Engineer: Which surface of the target does this nanobody cover?

Analyst: A patch of strands and adjoining loops on GrlR, a negative regulator of type III secretion, here from Alphaproteobacteria. All structures and binding effects are computed, so experiments might disagree.

Engineer: The target sequence is MKSGLYRVHFQTPLGSGSGVVFASNGRLWGGDAGMYYVGTYSEEGNNLTADISIDRHTSNAGVTSVFGADQVTIKINGQVDGDNVKASGTSPQAPGITFSAVMSFISE

The starting binder is QVQLVETGGGSVQAGDSLTLSCAASERIPDDYVIGWYRQVPGKEREPVAALAPSSDYANYADSVEGRFTISRDNAKNTMYLRMSSLKPEDTAVYYCAAMKIGGFYLTPDYWGQGTQVTVSS

The predicted pose of the binder on its target:
């Protein structure tokens, strides 16, 4: 996948949301208004796998993760198609959660 | 403007069950998650349970998993928290909330006034 900044749109069992991710050289960083994301990714052809940690970056009354926990890890499987990535993910900390994500390249 | 009103709180003994209700003054928007929080004096409100608006999916705090059940009745604009096997540690003011999902996070837009639950040993 191209190194750079991506917009991300998520679909979770609780609903949909958006964030941003910077991906470069097998590492990624990102976030949204409540959570930050850090992790690693690997590519085999157009197949993408990733391991991501998600945690709260700001303490606000009532703001909580969609996973029912503040610190979670996520395992991602996806497909790279040019400037786009389609992925799905699960989390050991929230076994009943399956989500999908679509990433679109913004900038280098 | 949605208004939420909790009822059903009270004092019970450890091991008892209690069901909380949350009536909404009007239909909650279809993309809102409903949930329950609780607060012990001197601490922040903590999440207890969340229920997706259009699915059977719910999540729970580890401390209540297997003992509490969140549900809703859309015809009555009412949400419920069924609490069983209550413990003294469950003593708190309980709040219902209607929440918007953003990214991997939920933000409460509407809160109820709270209802006290007290569990004696």
């Amino acid at each position: 996948m191209k190194s750079g900044l991506y917009r991300v749109h998520f679909q979770t069992p609780l609903g949909s949301g958006s964030g941003v991710v910077f991906a470069s050289n097998g590492r990624l960083w990102g976030g949204d208004a409540g959570m930050y994301y850090v992790g690693t990714y690997s590519e085999e052809g157009n197949n993408l796998t990733a391991d991501i940690s998600i945690d709260r970056h700001t303490s606000n009354a009532g703001v909580t993760s969609v996973f029912g926990a503040d610190q979670v890890t996520i395992k991602i499987n996806g497909q790279v198609d040019g400037d786009n990535v389609k992925a799905s993910g699960t989390s050991p900390q929230a076994p009943g959660i399956t989500f999908s994500a679509v990433m679109s390249f913004i900038s280098e | 403007q949605v208004q939420l009103v909790e009822t059903g709180g009270g004092s019970v003994q450890a091991g008892d069950s209690l069901t909380l209700s949350c009536a909404a003054s009007e239909r909650i928007p279809d993309d809102y998650v409903i949930g329950w929080y609780r607060q012990v004096p001197g601490k922040e409100r903590e999440p207890v349970a969340a229920l997706a608006p259009s699915s059977d999916y719910a999540n729970y705090a580890d401390s209540v998993e297997g003992r509490f059940t969140i549900s809703r009745d859309n015809a009555k604009n009412t949400m419920y928290l069924r609490m069983s096997s209550l413990k003294p540690e469950d003593t708190a003011v309980y709040y219902c909330a209607a929440m918007k999902i953003g990214g991997f996070y939920l933000t409460p837009d509407y809160w109820g006034q709270g209802t006290q639950v007290t569990v004696s040993s």

Numbering runs sequentially along each chain, without an antibody scheme. Each candidate makes binder substitutions in the incumbent, the best design so far.

Does predicted binding survive A52->L + Y105->D + L106->F intact? A52 and L106 touch target L14, L106 also holds target T64 and V66, and Y105 covers target D32 through M35 and V63.

Analyst: No, predicted binding weakens greatly, with no reliable pose. Crowding around target L14 or repulsion from target D32 could be responsible.

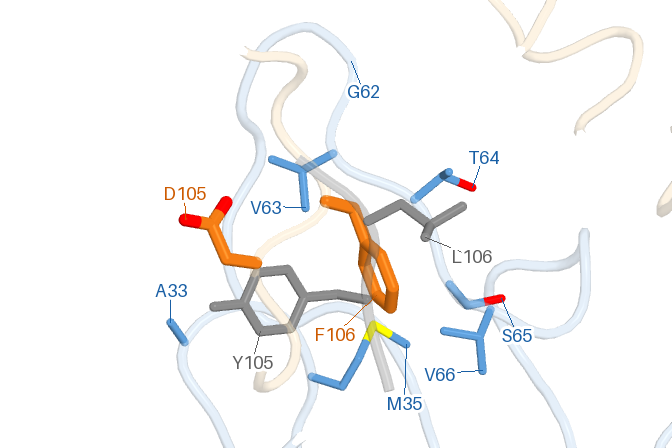
L106->F + Y105->D overlaid on the earlier pose near target M35 and T64, with old side chains gray, new ones orange and target residues blue. Here and below, any dashes link polar atoms that lie close in one sampled model; the text goes by what most predictions agree on, which may be fewer bonds.

Engineer: What would you expect from I101->T + G103->Y + Y105->H? I101 rests on target L14 through S16 and V66, G103 grazes target F10 and S18, and Y105 covers target A33.

Analyst: Much weaker binding is predicted. The pose becomes uncertain. Tyrosine may not fit where glycine sat, though the substitutions cannot be separated.

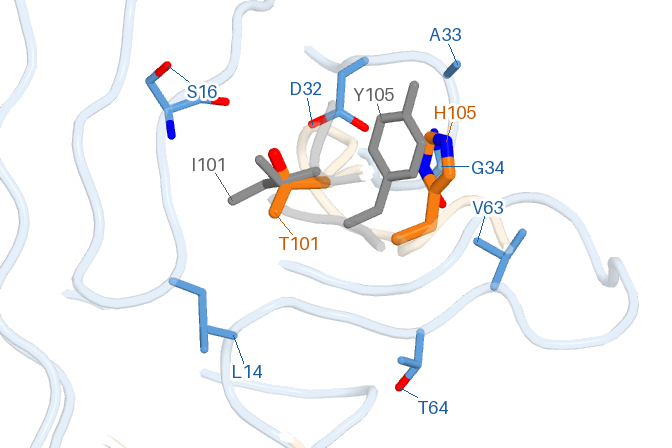
Y105->H + I101->T overlaid on the earlier pose near target L14, S16 and D32.

Engineer: Is Y57->I + F104->G predicted to bind less well than the incumbent? Y57 contacts target P13, L14 and I97, while F104 fills a pocket including target F10, Y37, I54, V66 and F67.

Analyst: Yes, far less well in the prediction, and no placement is convincing. Glycine would leave that hydrophobic pocket empty.

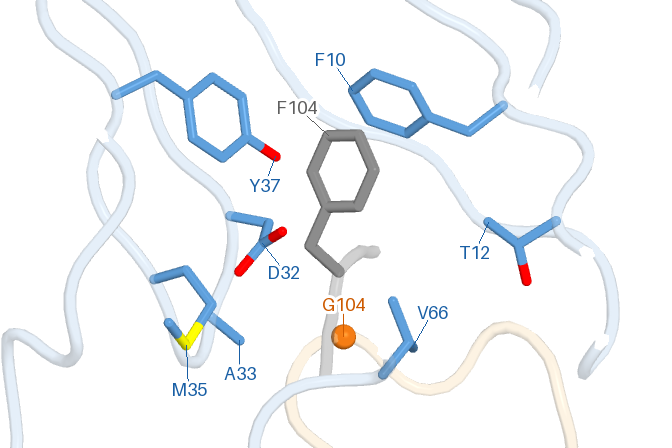
F104->G overlaid on the earlier pose near target F10, Y37 and V66.

Engineer: Does modelled binding withstand Y57->W + F104->A + Y105->I? These change the same two sites and the ring over target M35.

Analyst: No, predicted binding falls sharply, without a dependable pose. Alanine may be too small for the pocket, but its partners could contribute.

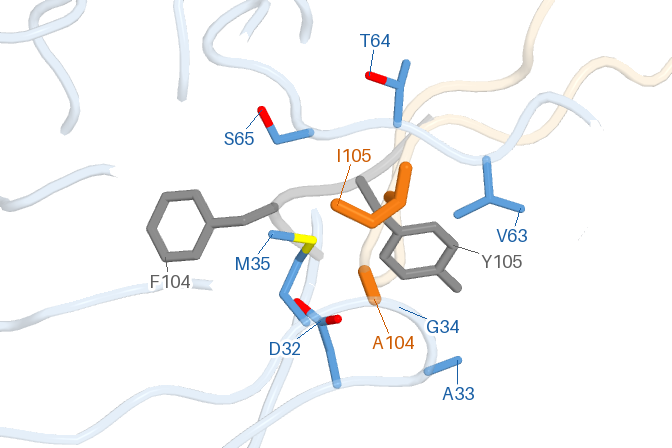
F104->A + Y105->I overlaid on the earlier pose near target D32, M35 and V63.

Engineer: What should G102->E do? G102 forms a backbone hydrogen bond with target S18.

Analyst: It is expected to weaken binding. That bond disappears, and binder L106 leaves target L14. The glutamate only brushes target D32, whose like charge may disfavor it.

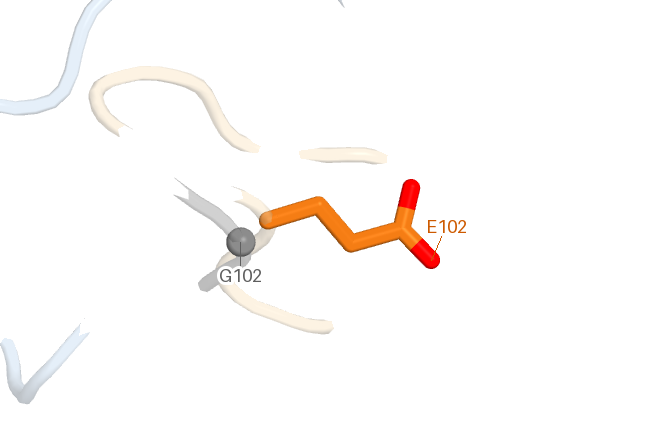
G102->E, with no target residue close enough to draw.

Engineer: Is V33->G expected to be a poorer binder? V33, in CDR1, leans on target L14.

Analyst: Yes, it is predicted to be much poorer, with an unresolved pose. This lone substitution suggests that valine matters for enclosing target L14 or supporting the binder's loops.

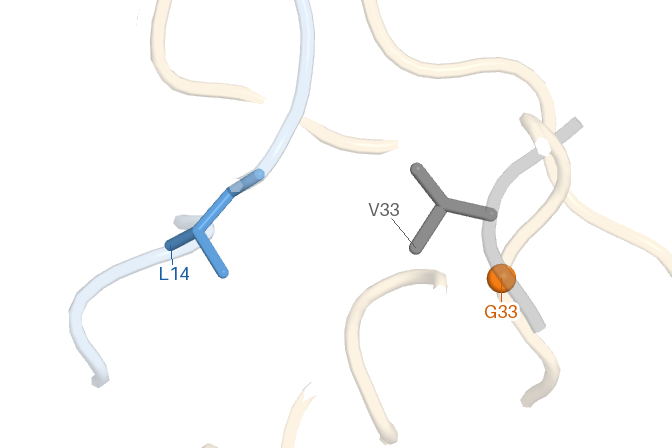
V33->G beside target L14.

Engineer: Does predicted binding survive Y57->P + G103->H? Y57 lies against target P13 and L14, and G103 skims target G17 and S18.

Analyst: No, computed binding drops steeply, and no pose is trustworthy. Proline could distort CDR2, or histidine could crowd the target's strands.

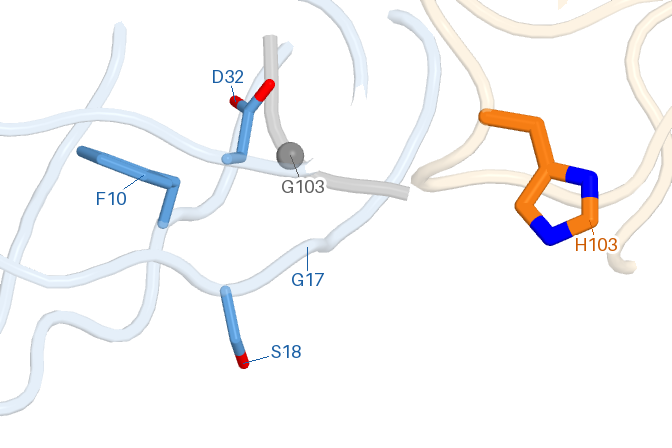
G103->H overlaid on the earlier pose near target F10, S18 and D32.

Engineer: What do you expect of Y57->L + F104->S, replacing the rings against target P13 and F10?

Analyst: A large loss of predicted binding, with no credible pose. A small polar serine seems ill suited to the hydrophobic pocket, although the change at 57 may also count.

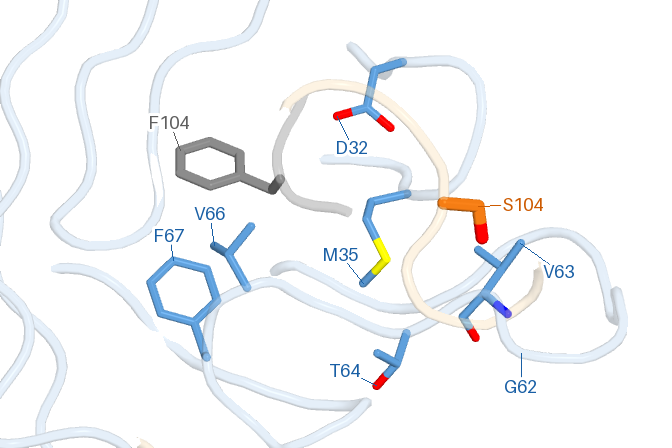
F104->S overlaid on the earlier pose near target D32, V66 and F67.

Engineer: Is D31->T expected to bind less well? D31, in CDR1, has no lasting target contact.

Analyst: No, about as well, by prediction. Threonine makes none either, which probably explains it. The incumbent stays.

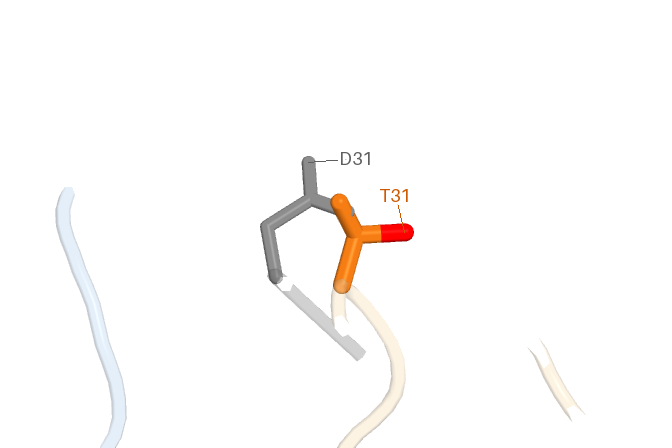
D31->T, with no target residue close enough to draw.

Engineer: Does Y105->M leave computed binding intact? The tyrosine spans target D32 through M35 and V63.

Analyst: No, predicted binding weakens. Methionine keeps those contacts except D32, while binder G102 loses its bond to target S18. The loop may sit less favorably despite some new contacts elsewhere.

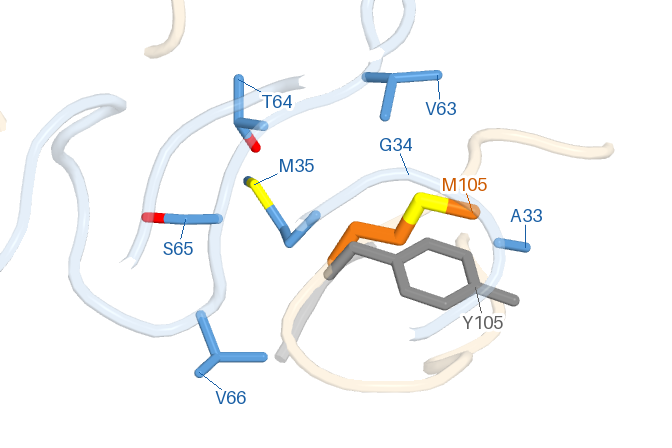
Y105->M near target A33, M35 and V63.

Engineer: What would Y57->F + F104->L + P108->V do? Y57 touches target P13, L14 and I97, F104 occupies the pocket, and P108 meets target G62.

Analyst: It is predicted to strengthen binding, so this becomes the incumbent. F57 keeps the old contacts and adds target G96. L104 touches fewer pocket residues but retains target F10, Y37 and V66 and its backbone bonds. V108 gains a backbone hydrogen bond with target G62, plausibly because valine has the amide hydrogen that proline lacks. No single substitution can take the credit.

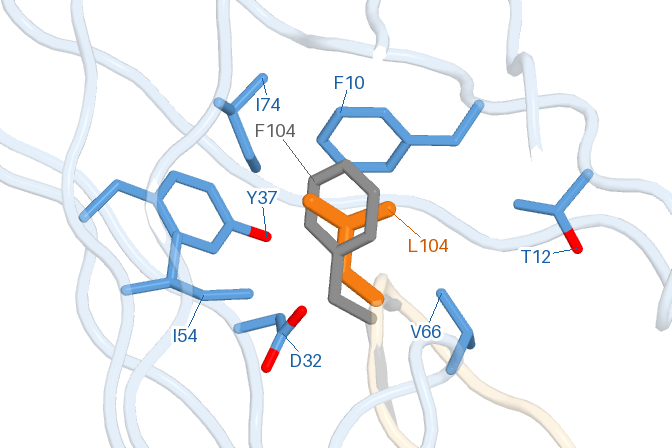
F104->L among target F10, Y37, I54 and V66.

Engineer: Is G102->R predicted to bind less well than this incumbent? G102 now has backbone bonds to target G17 and S18.

Analyst: Yes, less well, as modelled. Arginine keeps only the S18 bond, and binder E44 loses a salt bridge with target R56. The binder may shift without gaining a partner for arginine.

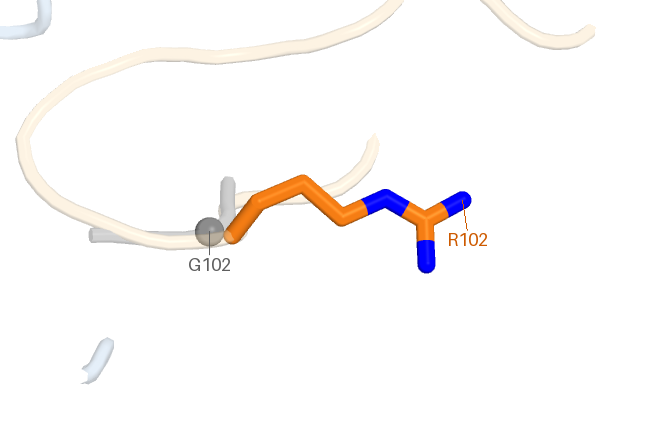
G102->R, with no target residue close enough to draw.

Engineer: Does modelled binding survive N59->F? N59, in CDR2, hydrogen-bonds to the backbone of target F67 and touches target I97.

Analyst: No, it is predicted to weaken. The ring contacts target F67, G68 and I97, but that packing apparently fails to repay the lost hydrogen bond.

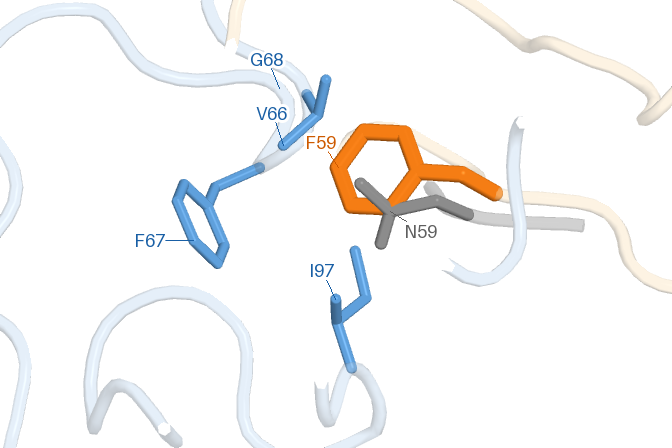
N59->F near target F67, G68 and I97.

Engineer: What do you expect from T107->E? T107 hardly reaches target G62 and V63.

Analyst: Stronger predicted binding, and it is carried forward. Glutamate settles against target V63, perhaps thanks to its longer side chain. No salt bridge appears, and binder G102 loses its bond to target G17.

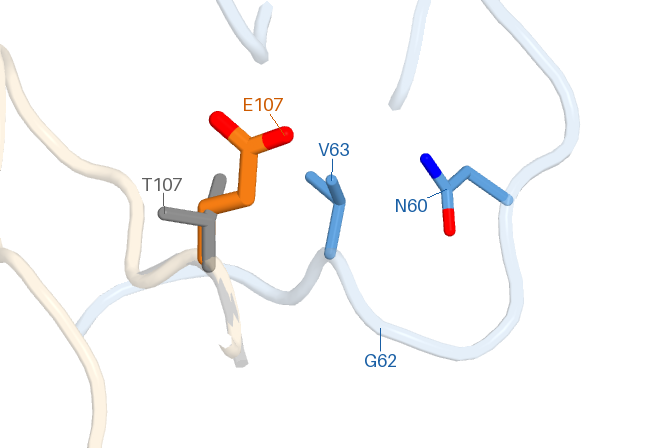
T107->E near target N60, G62 and V63.

Engineer: Is G103->W + Y105->F modelled as a weaker binder? G103 sits near target F10, D32 and Y37, and Y105 still covers target A33 through M35.

Analyst: Yes, predicted binding is far weaker, with no settled pose. Phenylalanine removes only a hydroxyl, so tryptophan's bulk is the likelier cause.

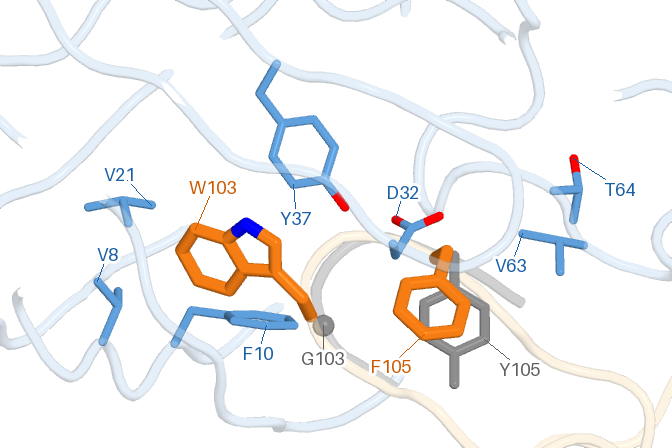
Y105->F + G103->W near target F10, D32 and Y37.

Engineer: Does computed binding survive S55->N? S55, in CDR2, makes no regular target contact.

Analyst: Yes, essentially intact in the prediction. Asparagine also stays clear of the target, so it probably offers nothing. The incumbent remains.

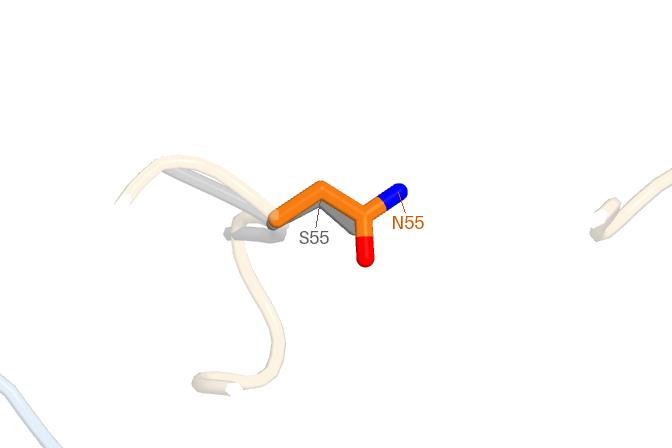
S55->N, with no target residue close enough to draw.

Engineer: What would G102->R + Y105->S do? G102 now only grazes target G17, S18 and D32, while Y105 lies over target D32 through M35 and V63.

Analyst: The pair is expected to strengthen binding, and both enter the incumbent. S105 hydrogen-bonds to target D32 through both side chain and backbone, while R102 makes little contact. The binder's framework Y37 and E44 gain bonds to target T64 and S59, though binder N59 loses its bond. Arginine alone hurt an earlier incumbent, which points toward serine, but serine is never tested alone.

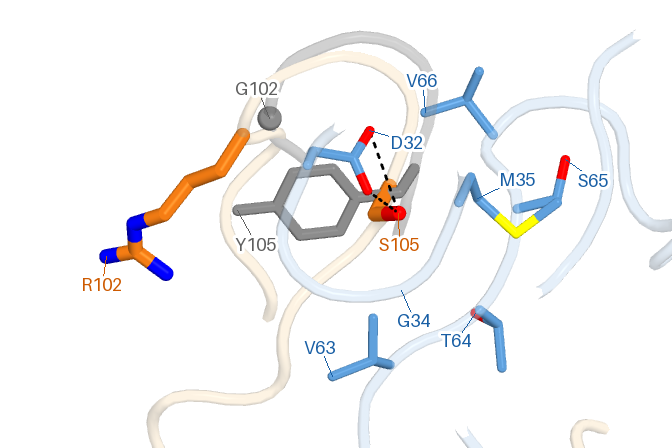
Y105->S + G102->R near target D32, G34 and M35.

Engineer: Is I101->V + L104->Y predicted to bind less well? I101 contacts target L14 through S16 and V66, and L104 touches target F10, Y37, I54, V66 and F67.

Analyst: Yes, far less well, as computed. Valine keeps the same partners, and tyrosine adds target T12 and I74. However, binder 104 loses its backbone bond to target Y37, and binder S105 its backbone bond to target D32. Burying a hydroxyl among hydrophobic residues may be costly.

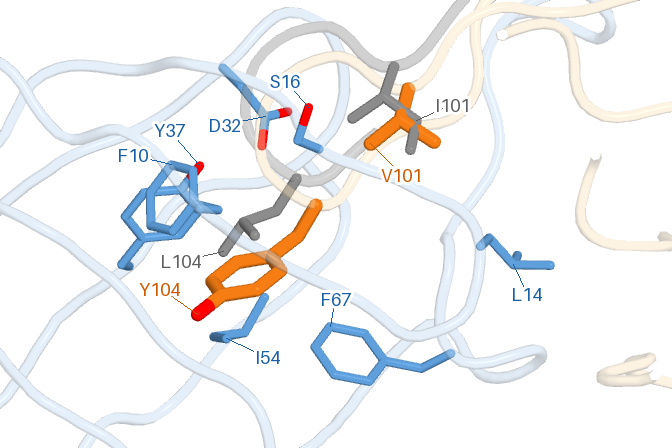
L104->Y + I101->V near target F10, L14, Y37 and I54.

Engineer: Does modelled binding survive L104->F + V108->A? L104 sits in the pocket, and V108 touches and bonds to target G62.

Analyst: No, predicted binding weakens, and the incumbent stands. A108 keeps both interactions, but F104 lacks leucine's packing against target I54 and V66, and binder L106 leaves target L14. The ring may fit this loop less well, though alanine could share the blame.

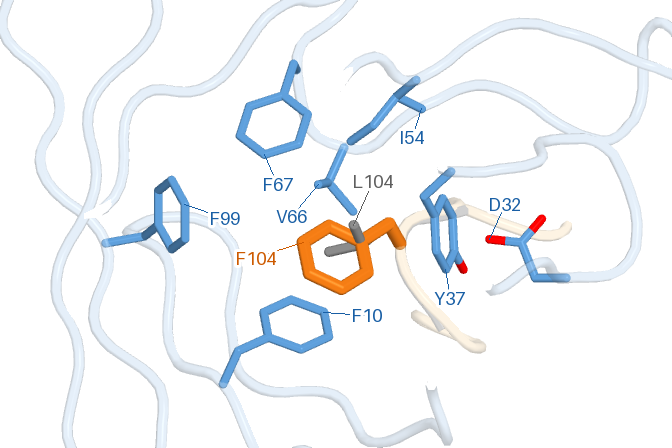
L104->F among target F10, Y37, I54 and V66.

Engineer: Which design is best overall?

Analyst: The one carrying Y57->F + G102->R + F104->L + Y105->S + T107->E + P108->V. It is predicted to bind far better than the start, with a confidently modelled interface.

Its sequence is QVQLVETGGGSVQAGDSLTLSCAASERIPDDYVIGWYRQVPGKEREPVAALAPSSDFANYADSVEGRFTISRDNAKNTMYLRMSSLKPEDTAVYYCAAMKIRGLSLEVDYWGQGTQVTVSS

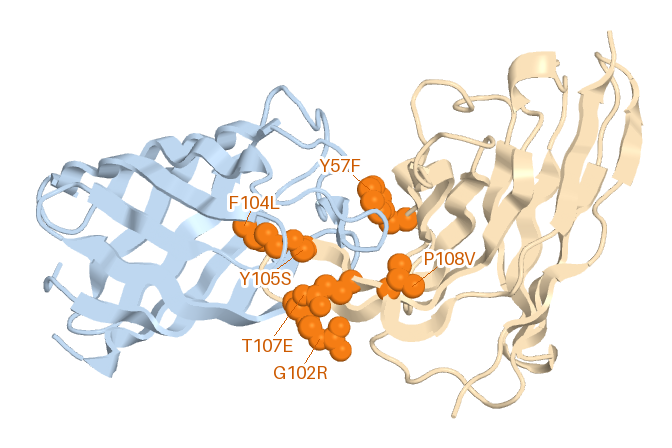
The whole final complex, with the target pale blue, the binder pale orange and side chains differing from the start as orange spheres.

Engineer: What does this target want from a binder?

Analyst: The predictions favor a CDR3 that puts a hydrophobic side chain, here L104, into the pocket around target F10, Y37 and V66. Backbone bonds from binder 103, 104, 106 and 108 hold target S18, V66, T64 and G62, respectively. They also favor nonpolar residues around target L14: binder V33, A50, A52, F57, I101 and L106. In the best combination, a small polar S105 meets target D32, the longer E107 reaches target V63, and valine replaces proline at 108.

They disfavor glycine at binder 33, glutamate at 102, phenylalanine at 59 and methionine at 105. Bulk at 103 and tiny or hydroxyl-bearing residues at 104 also look worth avoiding, although that evidence comes only from combined substitutions.